# Tuning a nanobody against a Yushanvirus GTP binding protein

The target was a GTP binding protein from Yushanvirus, possibly a single domain of it. All structures and outcomes here were computed, and none was confirmed by experiment.

Target sequence: MQEEFRIIIAGSRGFNVEQDFQFMCGWLDHLLRNKVAQGCRIIIICGKARGGDAAGETYAKLRGYDIEYYEPQWNIVTPDGKRVTNRRAGMERNEDMGRVANAAAVIWDGTSRGSEHMMRFMQREKKPVRVWRYLEGTLHSL

Starting nanobody, numbered sequentially along the chain: QVQLVESGGGLVQAGGSLRLSCAASGSIANVYFAGWYRQAPGKQRELVAAIFEGDFIIYADSVKGRFTLSRDNAKNTVYLQMNSLKPEDTAVYYCNVLSFKDYWGQGTQVTVSS

Co-folded model of the target and the binder:
């Protein structure tokens, strides 16, 4: 029976520069090196791939790793048939991902609240978190 | 609050060396990432070198073999040794430490003359 290792790759905003993407891939390869050497089935836990570039999804495809997708449930139908917007859908999706994953790798701009939420959830769950600080093409004020 | 204090910048001739230091004024818990970025006039800020948890270090291709990142945990300090400096290395260098908060230094100017 092949052991499975589930890792969230979270964070977004494309690396416009090929060098930054290659750095990310090298970093992720390093993070996974022992699990790969052990012969684990690597499963990338991905929040959503619709309509956008996802560095983690691209990485998984380039390495031939499996992907499990978790989409937010933005619209809920109540038992009486009413449709309501679930404003917590993004957070609930993040928590669902965190419960199934063994670890998270977060590509963070230092300000995204969604990324921070994932990091803090995994820490509370006592699961490993590794973080890459990236700069999208926007200069941050110091 | 914790501040990062950068030092070691300055003017140097091509082929020369500088050592940048970045010292935290207090303890920072849960450090995920520490390293150096630089920004030249008219260009975007770019990663120069970074150290991650477990002492994994990366370097930008443009500085590999010339720059060395190290740290002294007893002093809460990260160092960037810059050898064989080129005019293209001229930039403001920024120290970054990432935890649940994103800490940046004020920047230190490095100028490499021909």
């Amino acid at each position: 029976m092949q052991e499975e290792f589930r890792i969230i790759i979270a964070g977004s905003r494309g690396f416009n520069v090929e060098q930054d993407f290659q750095f990310m891939c090298g970093w992720l390869d390093h993070l996974l090196r022992n699990k790969v050497a052990q012969g684990c089935r690597i499963i990338i836990i991905c929040g959503k791939a619709r309509g956008g570039d996802a560095a983690g999804e691209t990485y998984a495809k380039l390495r031939g790793y499996d992907i499990e997708y978790y989409e937010p449930q933005w619209n809920i139908v109540t038992p009486d048939g009413k449709r309501v917007t679930n404003r917590r859908a993004g957070m609930e999706r993040n928590e669902d991902m965190g419960r199934v994953a063994n670890a998270a790798a977060v590509i963070w701009d230092g300000t995204s609240r969604g990324s921070e939420h994932m990091m803090r959830f995994m820490q509370r769950e006592k699961k490993p978190v590794r973080v890459w600080r990236y700069l999208e093409g926007t200069l941050h004020s110091l | 609050q914790v501040q990062l204090v950068e030092s070691g910048g300055g003017l140097v001739q091509a082929g020369g060396s500088l050592r940048l230091s970045c010292a935290a004024s207090g303890s920072i818990a849960n450090v995920y990432f520490a390293g150096w970025y630089r920004q030249a006039p008219g260009k975007q800020r770019e990663l120069v070198a970074a150290i991650f948890e477990g002492d994994f270090i990366i370097y930008a291709d443009s500085v590999k073999g010339r720059f060395t990142l190290s740290r002294d945990n007893a002093k809460n300090t990260v160092y960037l040794q810059m050898n064989s400096l080129k005019p293209e290395d001229t930039a403001v260098y920024y120290c970054n430490v990432l935890s649940f908060k994103d800490y940046w230094g004020q920047g230190t100017q490095v100028t490499v003359s021909s």

The starting design lay across the target's helices and strands. In CDR1, Tyr32 rested on target Met119, Val129 and Val131, and Phe33 on target Trp132 and Arg133. In CDR2, Phe52, Phe56 and Ile58 covered an aromatic patch of target Phe23, Trp27, His30 and Trp132, while Glu53 formed a salt bridge with target Arg130. CDR3 placed Phe100 against target Met119, Arg120 and Gln123, and paired Asp102 with target Arg133. Framework residues met target Leu135 and Leu142.

## Trial 1: Tyr32Asn/Phe56Leu

When Tyr32Asn/Phe56Leu was made, the nanobody was predicted to bind far worse than the starting design. No reliable pose emerged. Both mutations removed aromatic rings, one from target Met119, Val129 and Val131, the other from target Trp27 and His30. Smaller replacements probably covered these surfaces poorly, though their effects could not be separated.

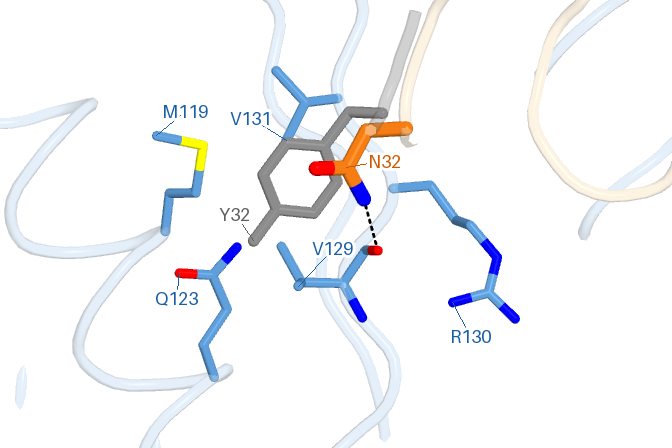
Tyr32Asn near target Met119, Val129 and Val131, with the old side chain gray, the new one orange and target residues blue. In every panel, a dashed line is a polar contact in that particular model; the description keeps to bonds found in a majority of the models.

## Trial 2: Phe52Leu/Glu53Asp

Phe52Leu/Glu53Asp was annotated as probably a far better binder than the start. Leu52 kept the contacts with target Trp27 and Trp132, so these did not require a ring. Asp53 still lay against target Arg130 but traded the salt bridge for a hydrogen bond to target Trp27. The pose shifted, costing some framework contacts. Two more compact side chains may have let CDR2 settle more comfortably. Both were carried forward.

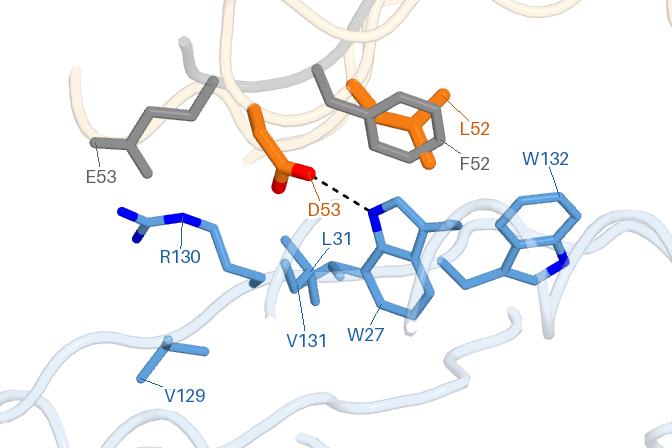
Phe52Leu and Glu53Asp beside target Trp27, Arg130 and Trp132.

## Trial 3: Phe33Gln/Phe56Tyr

The bottom line on Phe33Gln/Phe56Tyr was improved predicted binding over the best design so far. Gln33 exchanged packing on target Arg133 for a hydrogen bond to target Trp132. Tyr56 retained a ring against target Trp27 and His30 and also reached target Gly26. As the pose adjusted, binder Tyr32 picked up target Trp108 and Arg133, and the backbone of Asp53 bonded to target Trp27. Either mutation could have driven the gain, and both were kept.

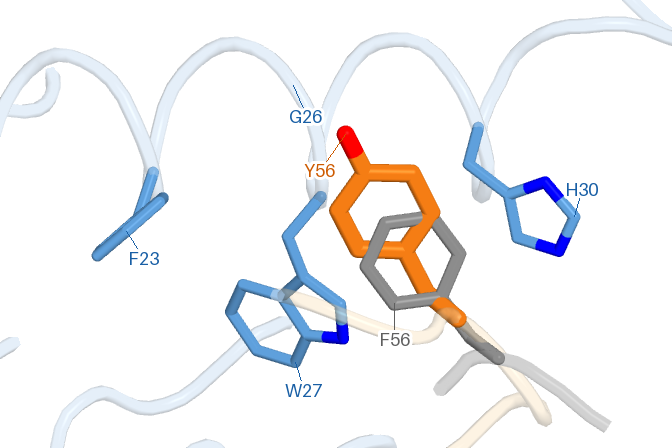
Phe56Tyr beside target Phe23, Gly26, Trp27 and His30.

## Trial 4: Tyr32Gln/Tyr56Arg

With Tyr32Gln/Tyr56Arg, the nanobody likely ranked far below the best design so far as a binder. Its position on the target became uncertain. Tyr32 had touched target Trp108, Met119, Val131 and Arg133, and Tyr56 had covered target Gly26, Trp27 and His30. Flexible polar chains were presumably poor substitutes for these flat rings.

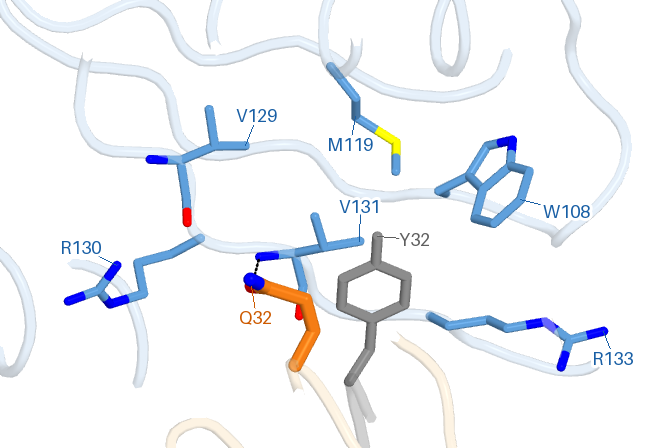
Tyr32Gln near target Trp108, Met119, Val131 and Arg133.

## Trial 5: Leu98Ile/Asp102His

Once Leu98Ile/Asp102His was introduced, binding was expected to be much weaker than for the best design so far. Ile98 stayed on target Arg133 but lost target Leu135. His102 made no lasting contact, whereas Asp102 had formed a salt bridge with that arginine, and the backbone bond from binder Ser99 to it also vanished. Losing the negative charge was a plausible cause, though it was not tested alone.

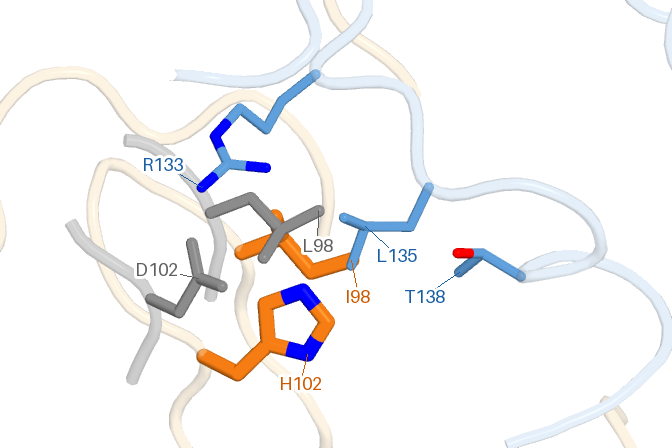
Leu98Ile and Asp102His near target Arg133 and Leu135.

## Trial 6: Tyr32Glu/Tyr59Ile

Tyr32Glu/Tyr59Ile registered as probably a far worse binder than the best design so far. Glu32 retained only target Val131 from the tyrosine's broad footprint, while binder position 59 merely grazed target Phe23 before and after. The pose moved, rearranging the hydrogen bonds of CDR2. A carboxylate on a largely nonpolar patch seemed the likelier problem.

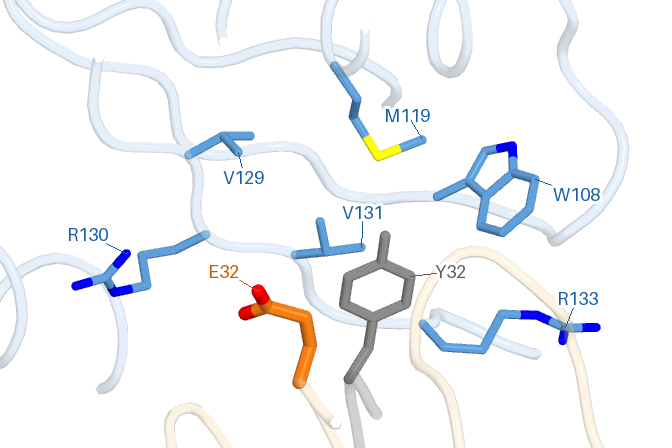
Tyr32Glu near target Trp108, Met119, Val131 and Arg133.

## Trial 7: Asp53Ser/Gly54Ser/Asp55His/Leu98Ala

For Asp53Ser/Gly54Ser/Asp55His/Leu98Ala, the prediction came down to poorer binding than the best design so far. Asp53 had by now formed a salt bridge with target Arg130 and hydrogen bonds with target Trp27 and Val131, but Ser53 only brushed the surface. Ser54 preserved the backbone bond to target His30, and His55 found no steady partner. Ala98 kept target Arg133 but lost Leu135. Binder Gln33 gained contacts with that arginine, apparently too little to offset the losses.

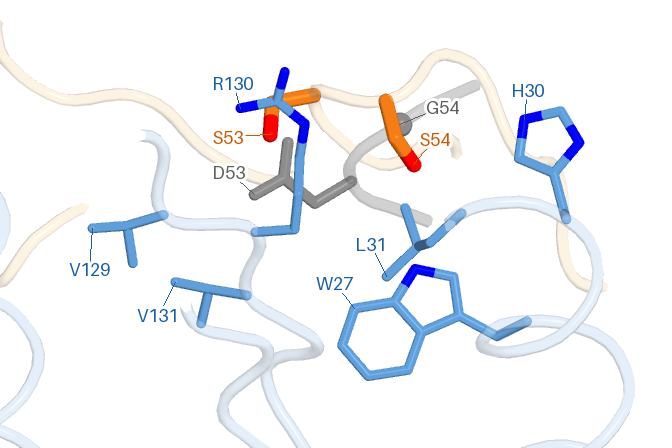
Asp53Ser and Gly54Ser beside target Trp27, His30, Arg130 and Val131.

## Trial 8: Asp53Gly/Ser99Gly/Phe100Leu/Lys101Leu

Carrying Asp53Gly/Ser99Gly/Phe100Leu/Lys101Leu, the design likely bound far less well than the best design so far. Gly53 lost the whole aspartate network, Gly99 lost a backbone bond to target Arg133, and Leu100 no longer held target Trp108. The nanobody shifted, with Leu101 grazing target Lys61 outside the original site. Weakening two loops together probably left too little to fix its position.

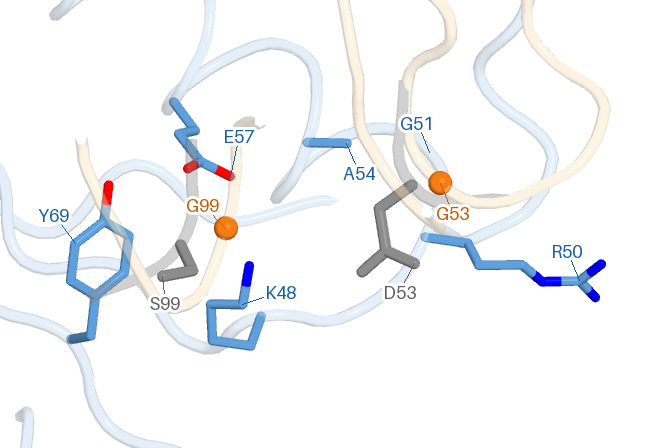
Asp53Gly and Ser99Gly, with the old binder laid onto the new pose, near target Lys48, Arg50 and Glu57.

## Trial 9: Asn30Thr/Tyr32Trp

When Asn30Thr/Tyr32Trp was made, predicted binding fell far below that of the best design so far. Thr30 skimmed target Gln123, where the asparagine had no steady contact. Trp32 kept target Met119 and Val131 and reached Val129 and Arg130, but gave up Trp108 and Arg133. The pose shifted, and binder Asp53 and Gly54 lost hydrogen bonds. The larger ring may have gained its contacts by displacing CDR2.

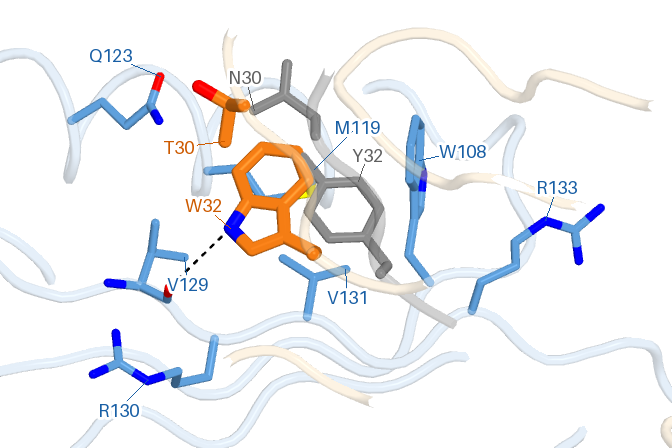
Asn30Thr and Tyr32Trp near target Met119, Gln123, Val129 and Val131.

## Trial 10: Leu52His/Tyr56Leu/Tyr59Arg/Phe100Trp

Leu52His/Tyr56Leu/Tyr59Arg/Phe100Trp was noted as probably a much worse binder than the best design so far. The complex could not be placed with confidence. His52 brought polarity to a residue that had packed on target Trp27 and Trp132, and Leu56 removed a ring from the same patch. Arg59 added charge near target Phe23, and Trp100 added bulk near target Trp108. Any of these could have contributed.

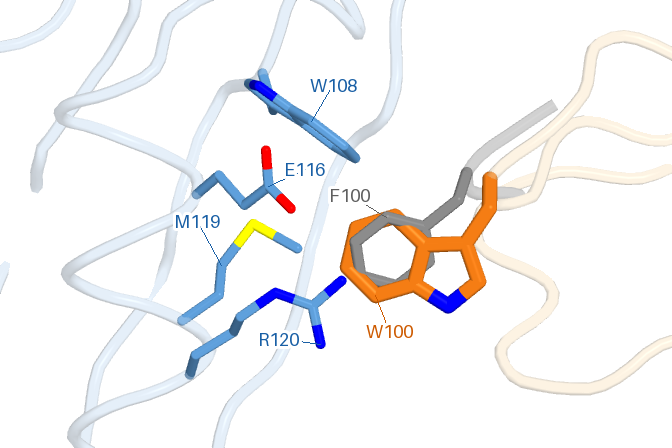
Phe100Trp, with the variant laid onto the earlier design's pose, near target Trp108, Met119 and Arg120.

## Trial 11: Ala29Ser/Val31Ser/Leu98Ala/Lys101Arg

The verdict on Ala29Ser/Val31Ser/Leu98Ala/Lys101Arg was better predicted binding than the best design so far. Ser29, Ser31 and Arg101 made no stable target contacts, and Ala98 kept target Arg133 while releasing Leu135. The gains lay elsewhere: binder Gln33 packed on target Arg133 and bonded to its backbone, and framework Asp61 bonded to target Gln19. The same Gln33 contacts had accompanied Ala98 in trial 7, suggesting that the smaller residue made room, although this was never isolated. All four mutations were carried forward.

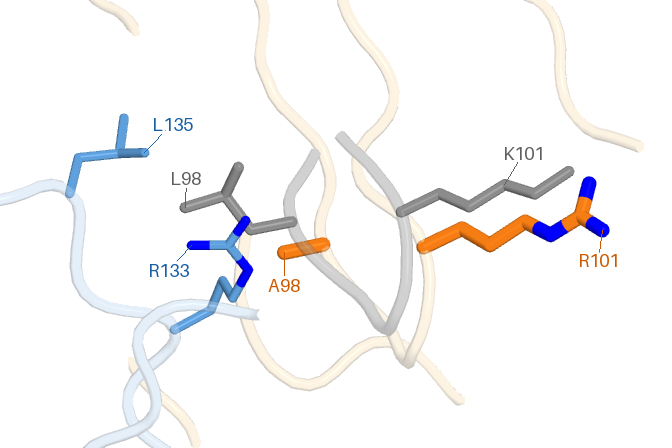
Leu98Ala and Lys101Arg near target Arg133 and Leu135.

## Trial 12: Asp55Leu/Phe100Ile

With Asp55Leu/Phe100Ile, the nanobody likely fell far behind the best design so far as a binder. Position 55 remained at the fringe of target His30. Phe100 had spanned target Trp108, Met119 and Arg120, whereas Ile100 made only glancing contact with the tryptophan, probably lacking the ring's reach. Binder Asp53 also lost its salt bridge, so the disturbance extended to CDR2.

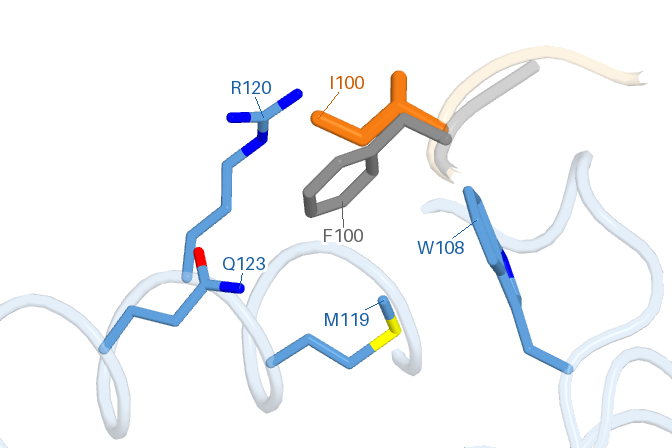
Phe100Ile near target Trp108, Met119 and Arg120.

## Trial 13: Asp53Pro/Gly54Lys

After Asp53Pro/Gly54Lys, the nanobody was expected to bind far worse than the best design so far. No dependable pose was found. Proline lacks both the charge that paired with target Arg130 and a backbone hydrogen bond donor. Lysine added bulk where Gly54 had bonded to target His30. Together they may have distorted this closely fitted turn.

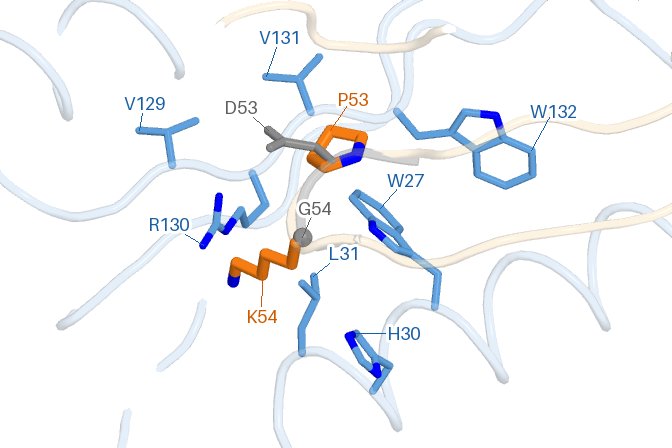
Asp53Pro and Gly54Lys, with the variant laid onto the earlier design's pose, near target Trp27, His30 and Arg130.

## Trial 14: Asp55Ser/Tyr56Lys/Ile58Val/Asp102Tyr

Asp55Ser/Tyr56Lys/Ile58Val/Asp102Tyr went down as probably a far weaker binder than the best design so far. Its placement was unresolved. Lys56 removed the ring from target Trp27 and His30, and Tyr102 removed the charge facing target Arg133, both echoing earlier losses. Val58 shortened the side chain on target Phe23, while Ser55 altered a marginal contact.

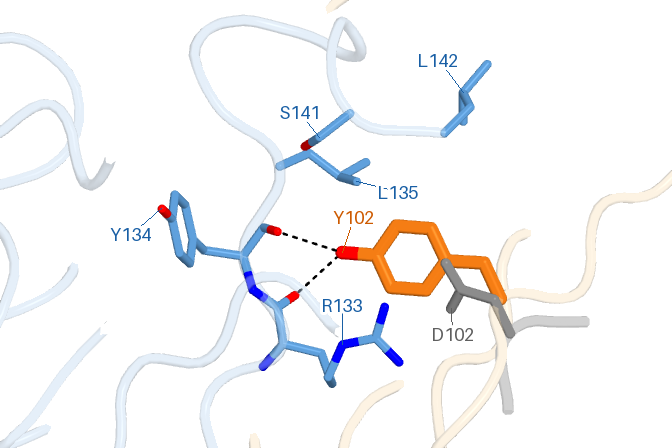
Asp102Tyr near target Arg133, Leu135 and Leu142.

## Trial 15: Tyr59Asp/Ser99Asp

Tyr59Asp/Ser99Asp came out with much poorer predicted binding than the best design so far. It yielded no trustworthy pose. Tyr59 had only brushed target Gln19 and Phe23, and Ser99 target Trp108, so the contacts did not explain a loss this large. The added charges may have unsettled the binder's own loops.

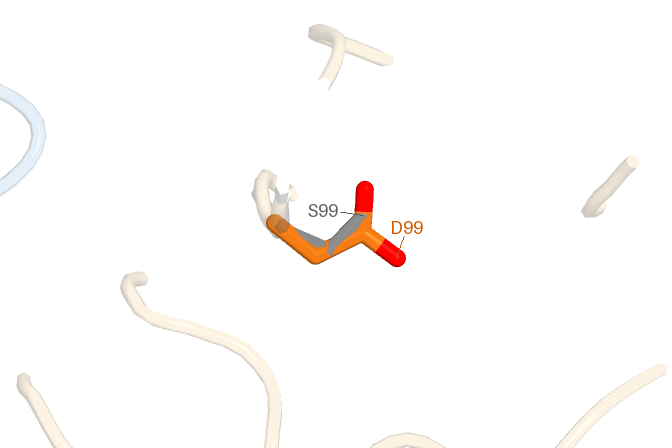
Ser99Asp, with the variant laid onto the earlier design's pose and no target residue close enough to draw.

## Trial 16: Gln33Asn/Ile58Leu

With Gln33Asn/Ile58Leu, the design likely ranked below the best design so far as a binder. Asn33 retained both packing and a hydrogen bond with target Arg133, and Leu58 still met target Phe23. The bond from binder Asp61 to target Gln19 disappeared, hinting at a subtle change of fit, but the contacts explained little else.

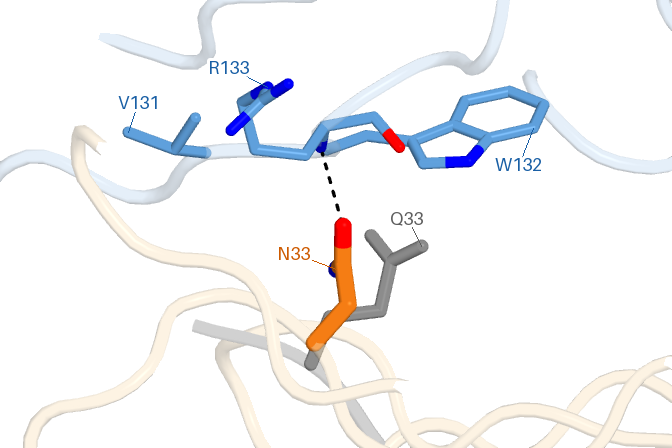
Gln33Asn beside target Val131, Trp132 and Arg133.

## What this target wants

The overall best design came from trial 11 and carried Ala29Ser/Val31Ser/Phe33Gln/Phe52Leu/Glu53Asp/Phe56Tyr/Leu98Ala/Lys101Arg. It was predicted to bind far better than the start, with a confidently modelled interface.

Final sequence: QVQLVESGGGLVQAGGSLRLSCAASGSISNSYQAGWYRQAPGKQRELVAAILDGDYIIYADSVKGRFTLSRDNAKNTVYLQMNSLKPEDTAVYYCNVASFRDYWGQGTQVTVSS

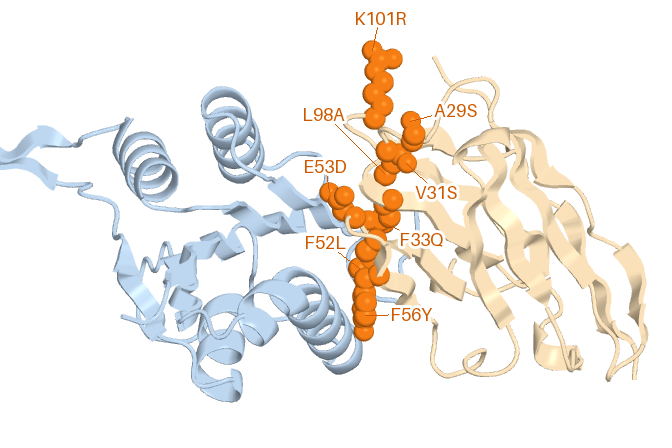
The final complex, with the target pale blue, the binder pale orange and side chains that differ from the start as orange spheres.

Because mutations always came in groups, preferences at single positions remained inferences. The predictions favored nonpolar cover for the target's aromatic patch: binder Leu52 on target Trp27 and Trp132, a ring such as Tyr56 on target Trp27 and His30, and Ile58 on target Phe23. They also favored tyrosine at binder position 32, on target Val131, and phenylalanine at 100, across target Trp108, Met119 and Arg120.

The favored polar anchors were binder Asp53 facing target Arg130 and Asp102 facing target Arg133. Gln33 bonded to the backbone of the latter arginine, with a small Ala98 against its side chain.

The predictions argued against removing either aspartate, losing the rings at binder positions 32, 56 or 100, or enlarging Tyr32 or Phe100 to tryptophan. Even lightly contacting positions such as 59 and 99 could not be assumed to tolerate new charges.